The starting design was an antibody Fv modelled against a biglycan-like protein from Saccostrea cucullata, or possibly one domain of it. It lay across a face of strands and the loops on either side.

Target sequence: MNWTLWALAFCAFLFDSMIEACTPCTCRRSVECSGQYADCRQESLTEVPSTLPIDTCFLNLYSNEFTTIENTTFSGLSNLEDLFLDGNRITTIEDNAFSGVTKLKTL

Starting design: VH: QVQLVQSGAEVKKPGESLKISCKGSGYTFTNYFIGWVRQKPGKGLEWVGIIDPNNGFIRYSPSFQGLVTFSADKSSSTAYLQWSSLQASDTAIYYCARKIYRKERDIMDVWGQGTTVTVSS VL: QSVLTQPPSASGTPGQRVTISCSGGSSNIVDYAVNWYQQLPATAPKLLIYNDNERPSGVSDRFSGSKSGTSASLAISGLQSVDEADYFCAAESFFKFYTLFGGGTKLTVL

Predicted complex (target, then binder):
């Protein structure tokens, strides 16, 4: 019985709020790009969380613990347009690290 | 008591260099950004940019890119704004502010008193 | 070139409620947190409202903020002569490191 109430409550939440959890990040729907902002600032991350929506278009990874950007690091984020990586410890970027993110406009 | 204290008023001529300061006290200086805001006489607030004193990250407003330089000295808890060659259009009050840059809380919560810079021949 | 539009002035009489609008393009209010700053004459700005509708400690509950669509609003209830100031909205990017200020509104208490 209650899956219809759950679905309505979930839809109303998404309709009334542009903020949803994508733990450990915080995600919200964007008007600027057709997808979601993922705010992953200062989460001591060494890899991109698997919880990010596949339609993530802006990804903020400021001040995490990344050291290497591999060719798999952003796999599946084909909608990504902007990526913020400052404040990490990056020393290595693999040759094809960004090949799967063809919409990326800025880095 | 959290405070930002800015250096005193400056009267300069076009073409001269200038470095003004913003000293933080009552908090851990490297845990917060410093933002710079310009206010021309009789005008509104304009964002100049930010610096993270912890790691040296800087973002300038596009309007100020190449016109000013930020720096910070951790040991003196002081941020600096500098020009290599002032113009008359740089005449303004320059504020520094402590910026919290955290998920769901991006605010300039503590402001310095401002430094008045006058550039005239 | 401000992308945030505020009326240049507003006025009210003591005890009244006044609202100050802040209008942007579809992307710069919707995708951003809106803060409000009060600037009393000859003083530095002071944070009044953040994250659209939250008040910092020490700010009177006469001040409130809201955001709907491409517009944000600051409301001041129980207007007092000490509220006479300039009020600036600011859009803070959730994921970029820049702040956009509105042009400011001069509030006069009649």
């Amino acid at each position: 019985m209650n899956w219809t109430l759950w679905a309505l409550a979930f839809c109303a939440f998404l309709f009334d709020s542009m903020i949803e959890a994508c733990t450990p990040c915080t995600c919200r729907r964007s008007v600027e790009c057709s997808g979601q902002y993922a705010d992953c600032r200062q989460e001591s991350l060494t890899e991109v969380p698997s919880t990010l929506p596949i339609d993530t278009c802006f990804l903020n990874l400021y001040s995490n613990e990344f050291t290497t950007i591999e060719n798999t690091t952003f796999s599946g984020l084909s909608n990504l347009e902007d990526l913020f990586l400052d404040g990490n410890r990056i020393t290595t970027i693999e040759d094809n690290a960004f090949s799967g993110v063809t919409k990326l406009k800025t880095l | 008591q959290v405070q930002l204290v800015q250096s005193g008023a400056e009267v300069k001529k076009p073409g001269e260099s200038l470095k003004i300061s913003c000293k933080g006290s009552g908090y851990t200086f490297t845990n917060y950004f410093i933002g710079w805001v310009r206010q021309k006489p009789g005008k509104g607030l304009e964002w100049v940019g930010i610096i993270d004193p912890n790691n040296g990250f800087i973002r300038y407003s596009p309007s100020f890119q190449g016109l000013v330089t930020f720096s910070a000295d951790k040991s003196s808890s002081t941020a600096y704004l500098q020009w290599s060659s002032l113009q008359a259009s740089d005449t303004a009050i320059y504020y520094c502010a402590r910026k919290i840059y955290r998920k769901e809380r991006d605010i300039m919560d503590v402001w310095g008193q401002g430094t008045t810079v006058t550039v005239s021949s | 070139q401000s992308v945030l539009t505020q009326p240049p002035s507003a006025s009210g009489t003591p005890g009244q409620r006044v609202t100050i609008s802040c209008s942007g393009g579809s992307s710069n209010i919707v995708d951003y947190a809106v803060n409000w700053y009060q600037q009393l004459p000859a003083t530095a700005p002071k944070l009044l409202i953040y994250n659209d509708n939250e008040r910092p400690s020490g700010v009177s509950d006469r001040f409130s903020g809201s955001k709907s669509g491409t517009s944000a609003s600051l409301a001041i209830s129980g207007l007092q002569s000490v509220d006479e100031a300039d009020y600036f909205c600011a859009a803070e990017s959730f994921f970029k490191f820049y702040t956009l200020f509105g042009g400011g509104t001069k509030l006069t208490v009649l």

Residues are numbered sequentially along each chain. All structures and binding effects described here were computed, and none was measured.

Heavy-chain Phe33, Asp52, Asn55, Phe57 and Tyr101 surrounded the target's Tyr62. From CDR-H3, Lys103 and Asp106 formed salt bridges with target Glu43 and Arg41, respectively. Light-chain Phe94, Phe95 and Phe97 covered an aromatic stretch of the target comprising Tyr37, Phe58, Tyr62 and Phe84, while light-chain Asp31 hydrogen-bonded to the target loop from Ser30 to Glu32. This design served as the first parent sequence.

The light-chain Phe95Ile mutant ranked about level with the parent sequence. Isoleucine preserved the ring's contacts with target Tyr37, Phe58 and Asn60 and reached Phe84, but the backbone hydrogen bond to Asn60 disappeared. This CDR-L3 position apparently did not require an aromatic ring. The change was not kept.

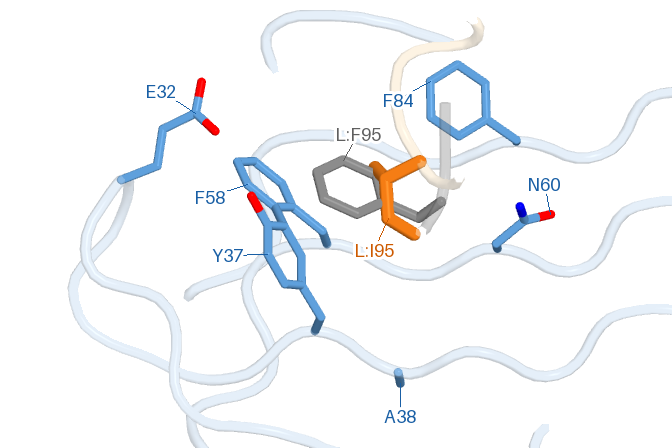
Light-chain Phe95Ile near target Tyr37, Phe58, Asn60 and Phe84, with the old side chain gray, the new one orange and target residues blue. In every panel, a dashed line is a polar contact in that particular model; the text goes by what most predictions agree on, which may be fewer bonds.

Light-chain Asp31Trp was expected to reduce affinity greatly. The CDR-L1 aspartate had hydrogen-bonded to target Ser30 and Tyr37 and to the backbone of Val31 and Glu32, and the mutant could not be placed reliably. A bulky indole probably cannot replace a small hydrogen-bond acceptor against this loop.

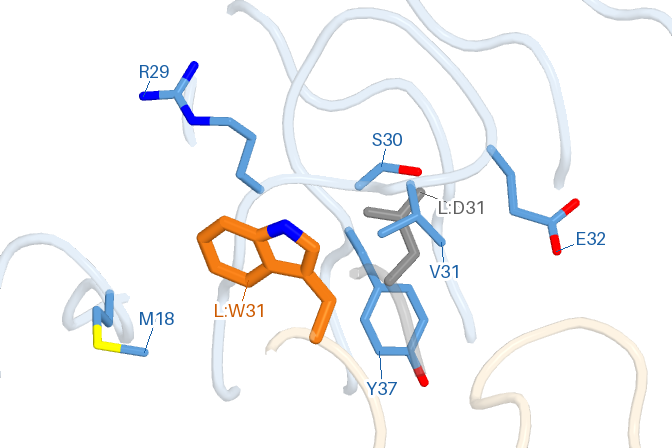
Light-chain Asp31Trp beside target Ser30, Val31, Glu32 and Tyr37.

With heavy-chain Asp52Glu/Tyr101Ile, predicted affinity was far lower, and no dependable binding mode emerged. Asp52 had hydrogen-bonded to target Tyr62, while Tyr101 had rested against Arg41 and Tyr62 and hydrogen-bonded to Asn60. Glutamate is longer than aspartate, and isoleucine lacks both ring and hydroxyl, so either change could have disturbed this cluster.

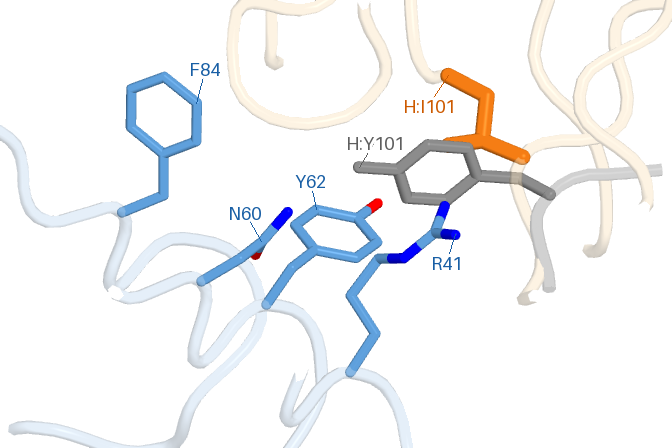
Heavy-chain Tyr101Ile among target Arg41, Asn60, Tyr62 and Phe84.

Heavy-chain Ile100Val/light-chain Phe95Arg ranked higher and became the parent sequence. Heavy-chain position 100 made no persistent target contact with either side chain. Light-chain Arg95 gave up the phenylalanine's contacts with target Tyr37 and Asn60, but stayed against Phe58 and formed a salt bridge with Asp82. Arginine can lie along a ring while presenting its charge to an acid beyond, which plausibly explains the gain, although an indirect effect of the valine was not excluded.

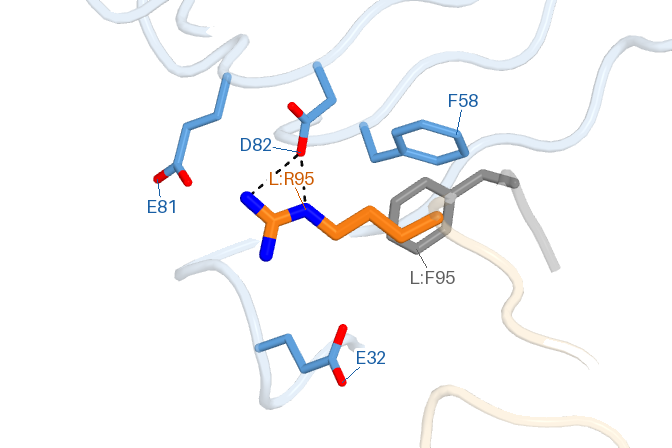
Light-chain Phe95Arg near target Glu32, Phe58, Glu81 and Asp82, with the old binder laid onto the new pose.

Heavy-chain Lys103Arg ranked far below this new parent sequence. The lysine had touched target Asp39, hydrogen-bonded to the backbone of Pro24 and paired with Glu43. Arginine retains the charge, yet the mutant's placement was uncertain, a result the contacts did not explain.

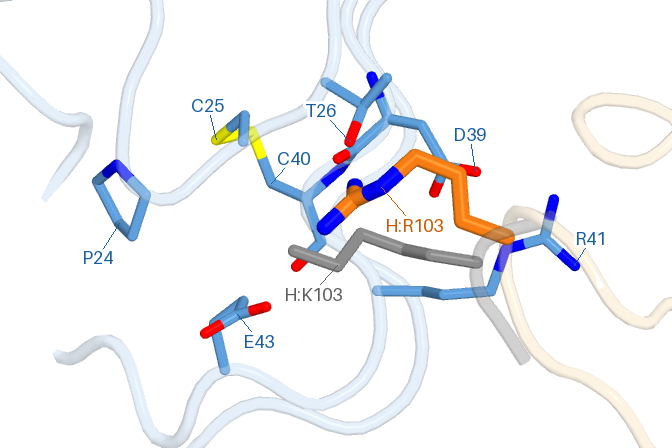
Heavy-chain Lys103Arg near target Pro24, Asp39 and Glu43, with the mutant laid onto the earlier design's pose.

Heavy-chain Lys103Arg/light-chain Phe97Leu left predicted affinity essentially unchanged and was not adopted. Here the arginine maintained the links to target Pro24 and Glu43, hydrogen-bonded to the backbone of Asp39 and extended to Cys25 and Arg41, so the site could evidently accommodate it. Light-chain Leu97 stayed against target Phe84 but lost Tyr62, while heavy-chain Tyr101 gained contact with Phe84.

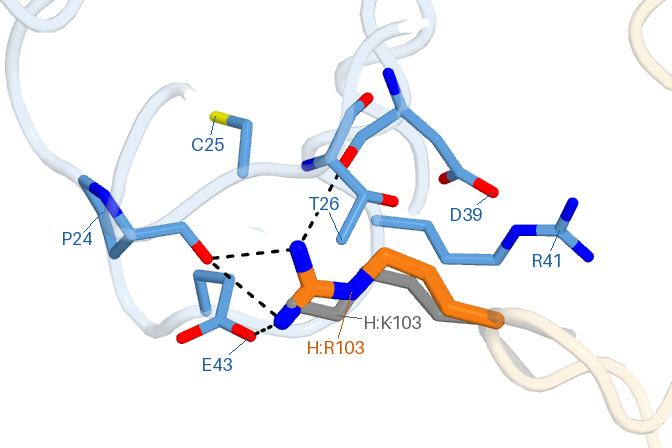
Heavy-chain Lys103Arg among target Pro24, Cys25, Asp39, Arg41 and Glu43.

For heavy-chain Lys103Arg/light-chain Phe94Pro, predicted affinity was much lower, and the model settled on no trustworthy arrangement. Light-chain Phe94 had lain against target Arg28 and Tyr37, with a backbone hydrogen bond to the latter. Proline removes the aromatic surface and constrains the backbone, but it could not be singled out, since the arginine alone had fared similarly.

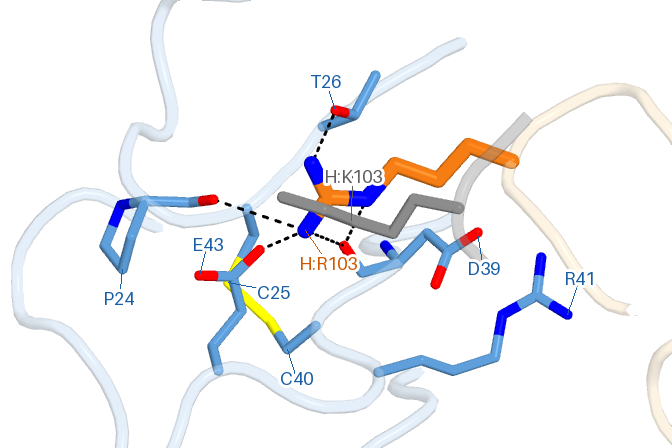
Heavy-chain Lys103Arg beside target Pro24, Asp39, Arg41 and Glu43.

The heavy-chain Phe57Gly/light-chain Arg95Pro mutant ranked far lower and lacked a credible pose. Glycine removed the CDR-H2 ring that had covered target Tyr62 and Asp86. Proline removed the side chain that had touched target Phe58 and paired with Asp82, and may also have distorted CDR-L3. Their separate costs were unresolved.

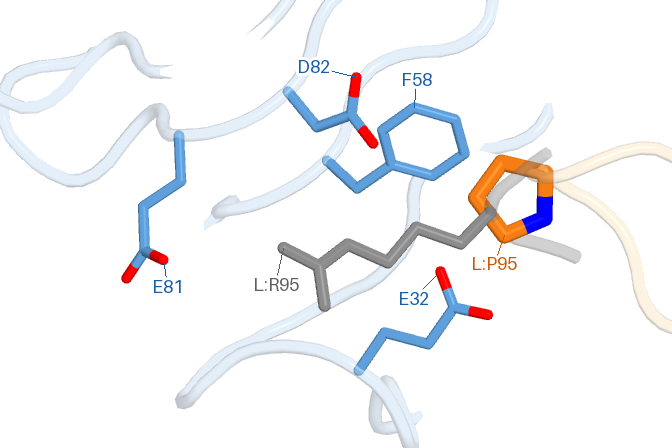
Light-chain Arg95Pro near target Glu32, Phe58, Glu81 and Asp82.

Light-chain Phe97Glu was expected to reduce affinity sharply. Glutamate still touched target Phe84 but no longer met Tyr62. Leucine had shown the same contact pattern in a mutant that held its rank, so the likelier problem was the cost of stripping water from a carboxylate on an aromatic surface.

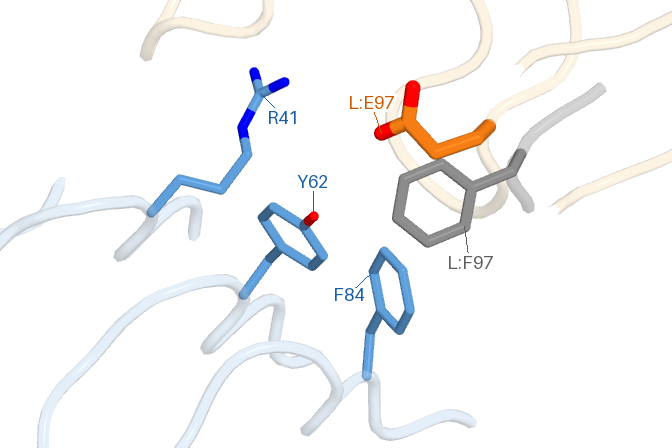
Light-chain Phe97Glu near target Arg41, Tyr62 and Phe84.

Predicted affinity was also far lower for heavy-chain Phe57His/Lys103Arg, whose orientation on the target remained doubtful. Histidine offered a smaller, more polar ring to target Tyr62 and Asp86. Because the arginine alone had produced a comparable drop, the mutant revealed little about histidine itself.

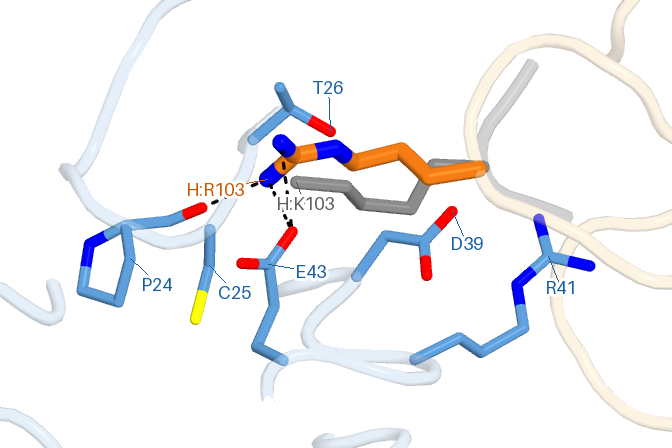
Heavy-chain Lys103Arg near target Pro24, Cys25, Asp39 and Glu43.

Light-chain Phe94Pro on its own ranked far lower than the parent sequence. Proline remained against target Tyr37, but both the backbone hydrogen bond to it and the contact with Arg28 were lost. New contacts from CDR-L1 did not compensate. The position probably needed a broad side chain, a backbone free of proline's constraints, or both.

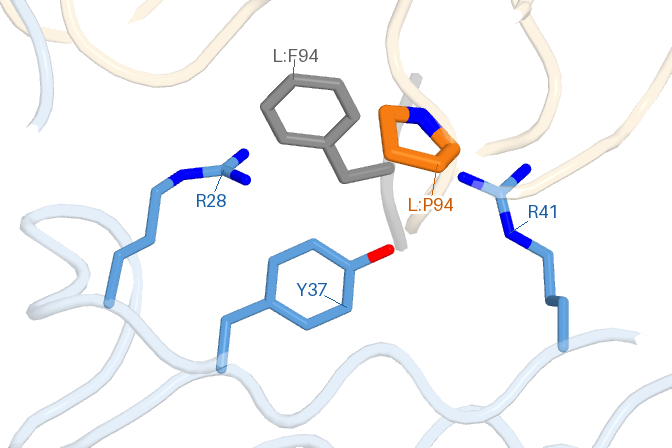
Light-chain Phe94Pro beside target Arg28, Tyr37 and Arg41.

Heavy-chain Phe57Asn/Arg102Glu was expected to reduce affinity. Asparagine hydrogen-bonded to target Asp86 but left Tyr62, which also lost its hydrogen bonds to heavy-chain Asp52 and Asn55 and its contact with light-chain Phe97. Glutamate preserved the backbone hydrogen bond to target Arg41 but lacked the arginine's hydrogen bond to Gln42. The phenyl ring may have organized the cluster around Tyr62, though the charge reversal could also have contributed.

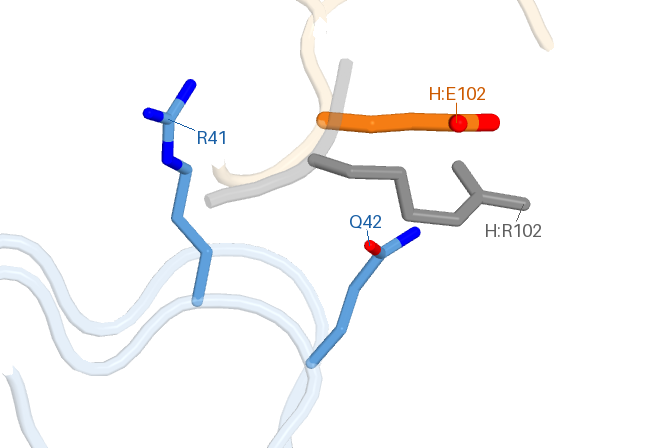
Heavy-chain Arg102Glu beside target Arg41 and Gln42.

Heavy-chain Glu104His/light-chain Asp31Arg ranked much lower, with no convincing complex. The glutamate had only grazed target Thr26 and Asp39, whereas the aspartate had hydrogen-bonded to the loop from Ser30 to Glu32. Arginine might have seemed a good match for target Glu32, but its side chain cannot accept hydrogen bonds as aspartate does. That loss was the likelier cause, although the two changes were not separated.

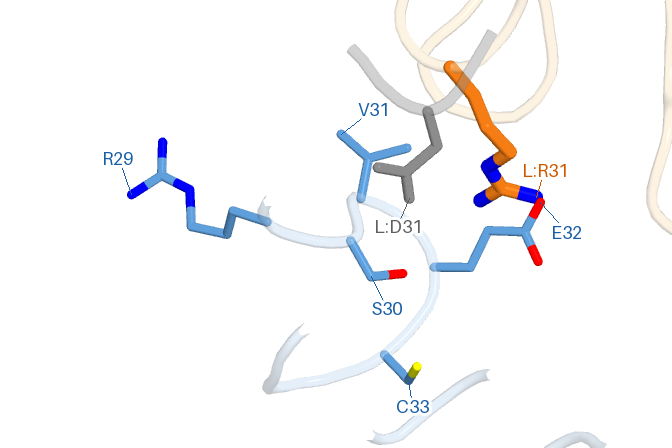
Light-chain Asp31Arg against target Arg29, Ser30, Val31 and Glu32.

Light-chain Asn28Ala/Asp31Phe gave a far lower predicted affinity and could not be positioned with confidence. Alanine shortened a side chain that had touched target Val31, and phenylalanine offered no polar group to the same loop. Like the tryptophan and arginine mutants, this one was consistent with a need for a compact acceptor at light-chain position 31.

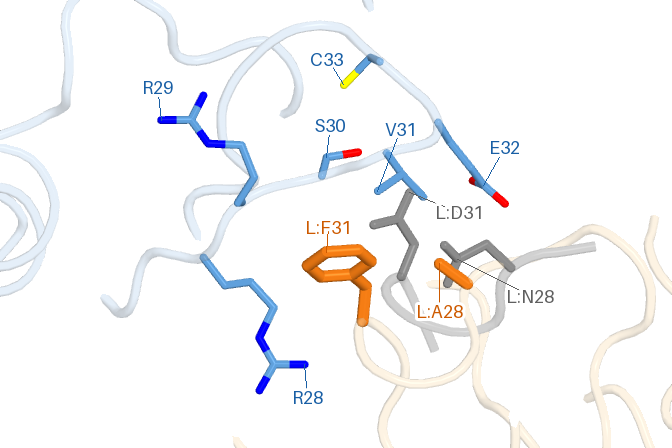
Light-chain Asn28Ala/Asp31Phe near target Ser30, Val31 and Glu32, with the mutant laid onto the earlier design's pose.

Heavy-chain Asn54Lys/light-chain Phe97Leu was expected to enhance affinity, and both changes entered the parent sequence. Neither side chain at position 54 in CDR-H2 engaged the target consistently. Light-chain Leu97 again kept target Phe84 and released Tyr62, and heavy-chain Tyr101 again reached Phe84. The smaller hydrophobe may have let the tyrosine settle more closely, but the gain could not be assigned to either change alone.

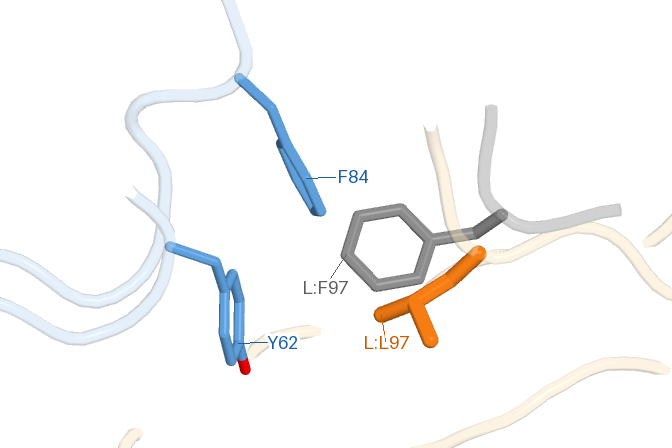
Light-chain Phe97Leu beside target Tyr62 and Phe84.

Heavy-chain Phe33Leu ranked higher still and was carried forward. The CDR-H1 phenylalanine had pressed against target Tyr62, which leucine only brushed. Meanwhile, heavy-chain Asn55 gained contact with target Gly87, and heavy-chain Arg102 shifted its hydrogen bond from the side chain of Gln42 to its backbone. Less bulk beside Tyr62 may have allowed the neighboring loops to seat better.

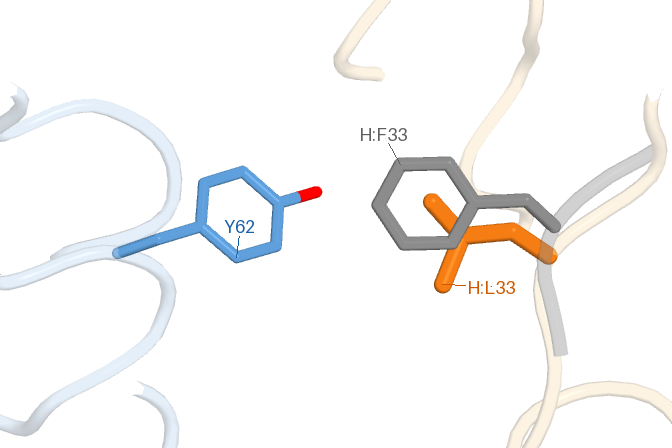
Heavy-chain Phe33Leu next to target Tyr62.

In this updated parent sequence, heavy-chain Lys103Arg made little difference to predicted affinity, and lysine was retained. Arginine kept the bonds to target Pro24 and Glu43 and added contacts with Cys25 and Arg41, to no apparent benefit. It had been tolerated only in mutants carrying light-chain Leu97, a dependence that the contacts did not clearly explain.

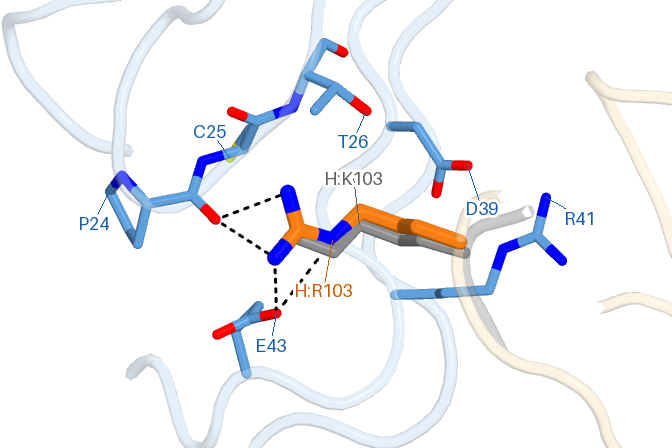
Heavy-chain Lys103Arg among target Pro24, Cys25, Asp39, Arg41 and Glu43.

The double reversion heavy-chain Leu33Phe/Lys54Asn ranked lower. Phenylalanine regained its contact with target Tyr62, and asparagine lost the lysine's slight touch on Ser63. Heavy-chain Asn55 left target Gly87, while heavy-chain Tyr101 and Arg102 lost backbone-mediated hydrogen bonds with Gln42. This largely reversed the shifts seen with Phe33Leu, supporting the idea that the ring crowded the site, but left the lysine's contribution open.

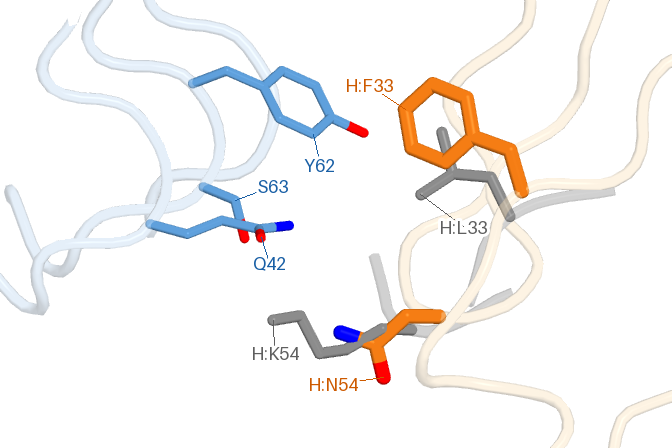
Heavy-chain Leu33Phe/Lys54Asn near target Gln42, Tyr62 and Ser63.

The best design overall carried heavy-chain Phe33Leu/Asn54Lys/Ile100Val and light-chain Phe95Arg/Phe97Leu. Its predicted affinity was far higher than that of the starting design, and its interface was modelled with confidence. In that model, light-chain Arg95 paired with both target Glu32 and Asp82, light-chain Lys96 also paired with Asp82, and light-chain Leu97 reached Tyr62 as well as Phe84. Heavy-chain Glu104 formed a salt bridge with target Arg28.

Final design: VH: QVQLVQSGAEVKKPGESLKISCKGSGYTFTNYLIGWVRQKPGKGLEWVGIIDPKNGFIRYSPSFQGLVTFSADKSSSTAYLQWSSLQASDTAIYYCARKVYRKERDIMDVWGQGTTVTVSS VL: QSVLTQPPSASGTPGQRVTISCSGGSSNIVDYAVNWYQQLPATAPKLLIYNDNERPSGVSDRFSGSKSGTSASLAISGLQSVDEADYFCAAESFRKLYTLFGGGTKLTVL

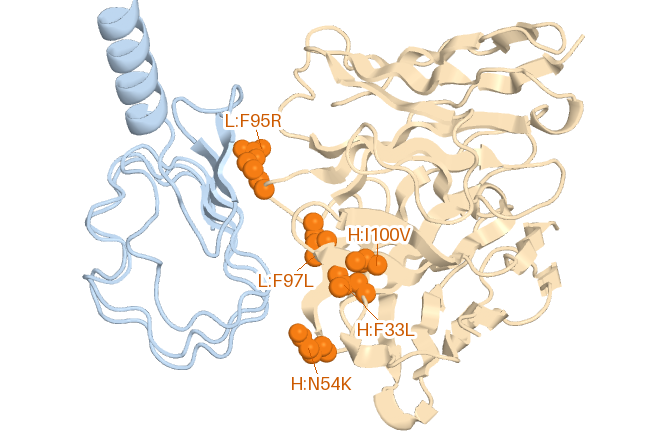
The whole final complex, with the target pale blue, the binder pale orange and side chains that differ from the start as orange spheres.

For this target, the predictions favored a binder that enclosed Tyr62 and Phe84 without crowding them. The preferred arrangement had aromatic rings at heavy-chain 57 and 101, short hydrogen-bonding side chains at heavy-chain 52 and 55, and leucine at heavy-chain 33 and light-chain 97. Around this core, it matched the target's charges, with light-chain Arg95 toward Asp82 and Glu32, heavy-chain Lys103 toward Glu43 and heavy-chain Asp106 toward Arg41. Light-chain Phe94 covered target Tyr37, and light-chain Asp31 held the target loop from Ser30 to Glu32 despite the like charge nearby.

The predictions most clearly disfavored a bulky side chain at light-chain 31, proline at light-chain 94 and an acid at light-chain 97. Replacing heavy-chain Asp52, Phe57 or Tyr101 also looked costly, though only in combined changes, and arginine at heavy-chain 103 was at best neutral. Throughout, well-fitted side chains with suitable polar partners appeared to matter more than added contact.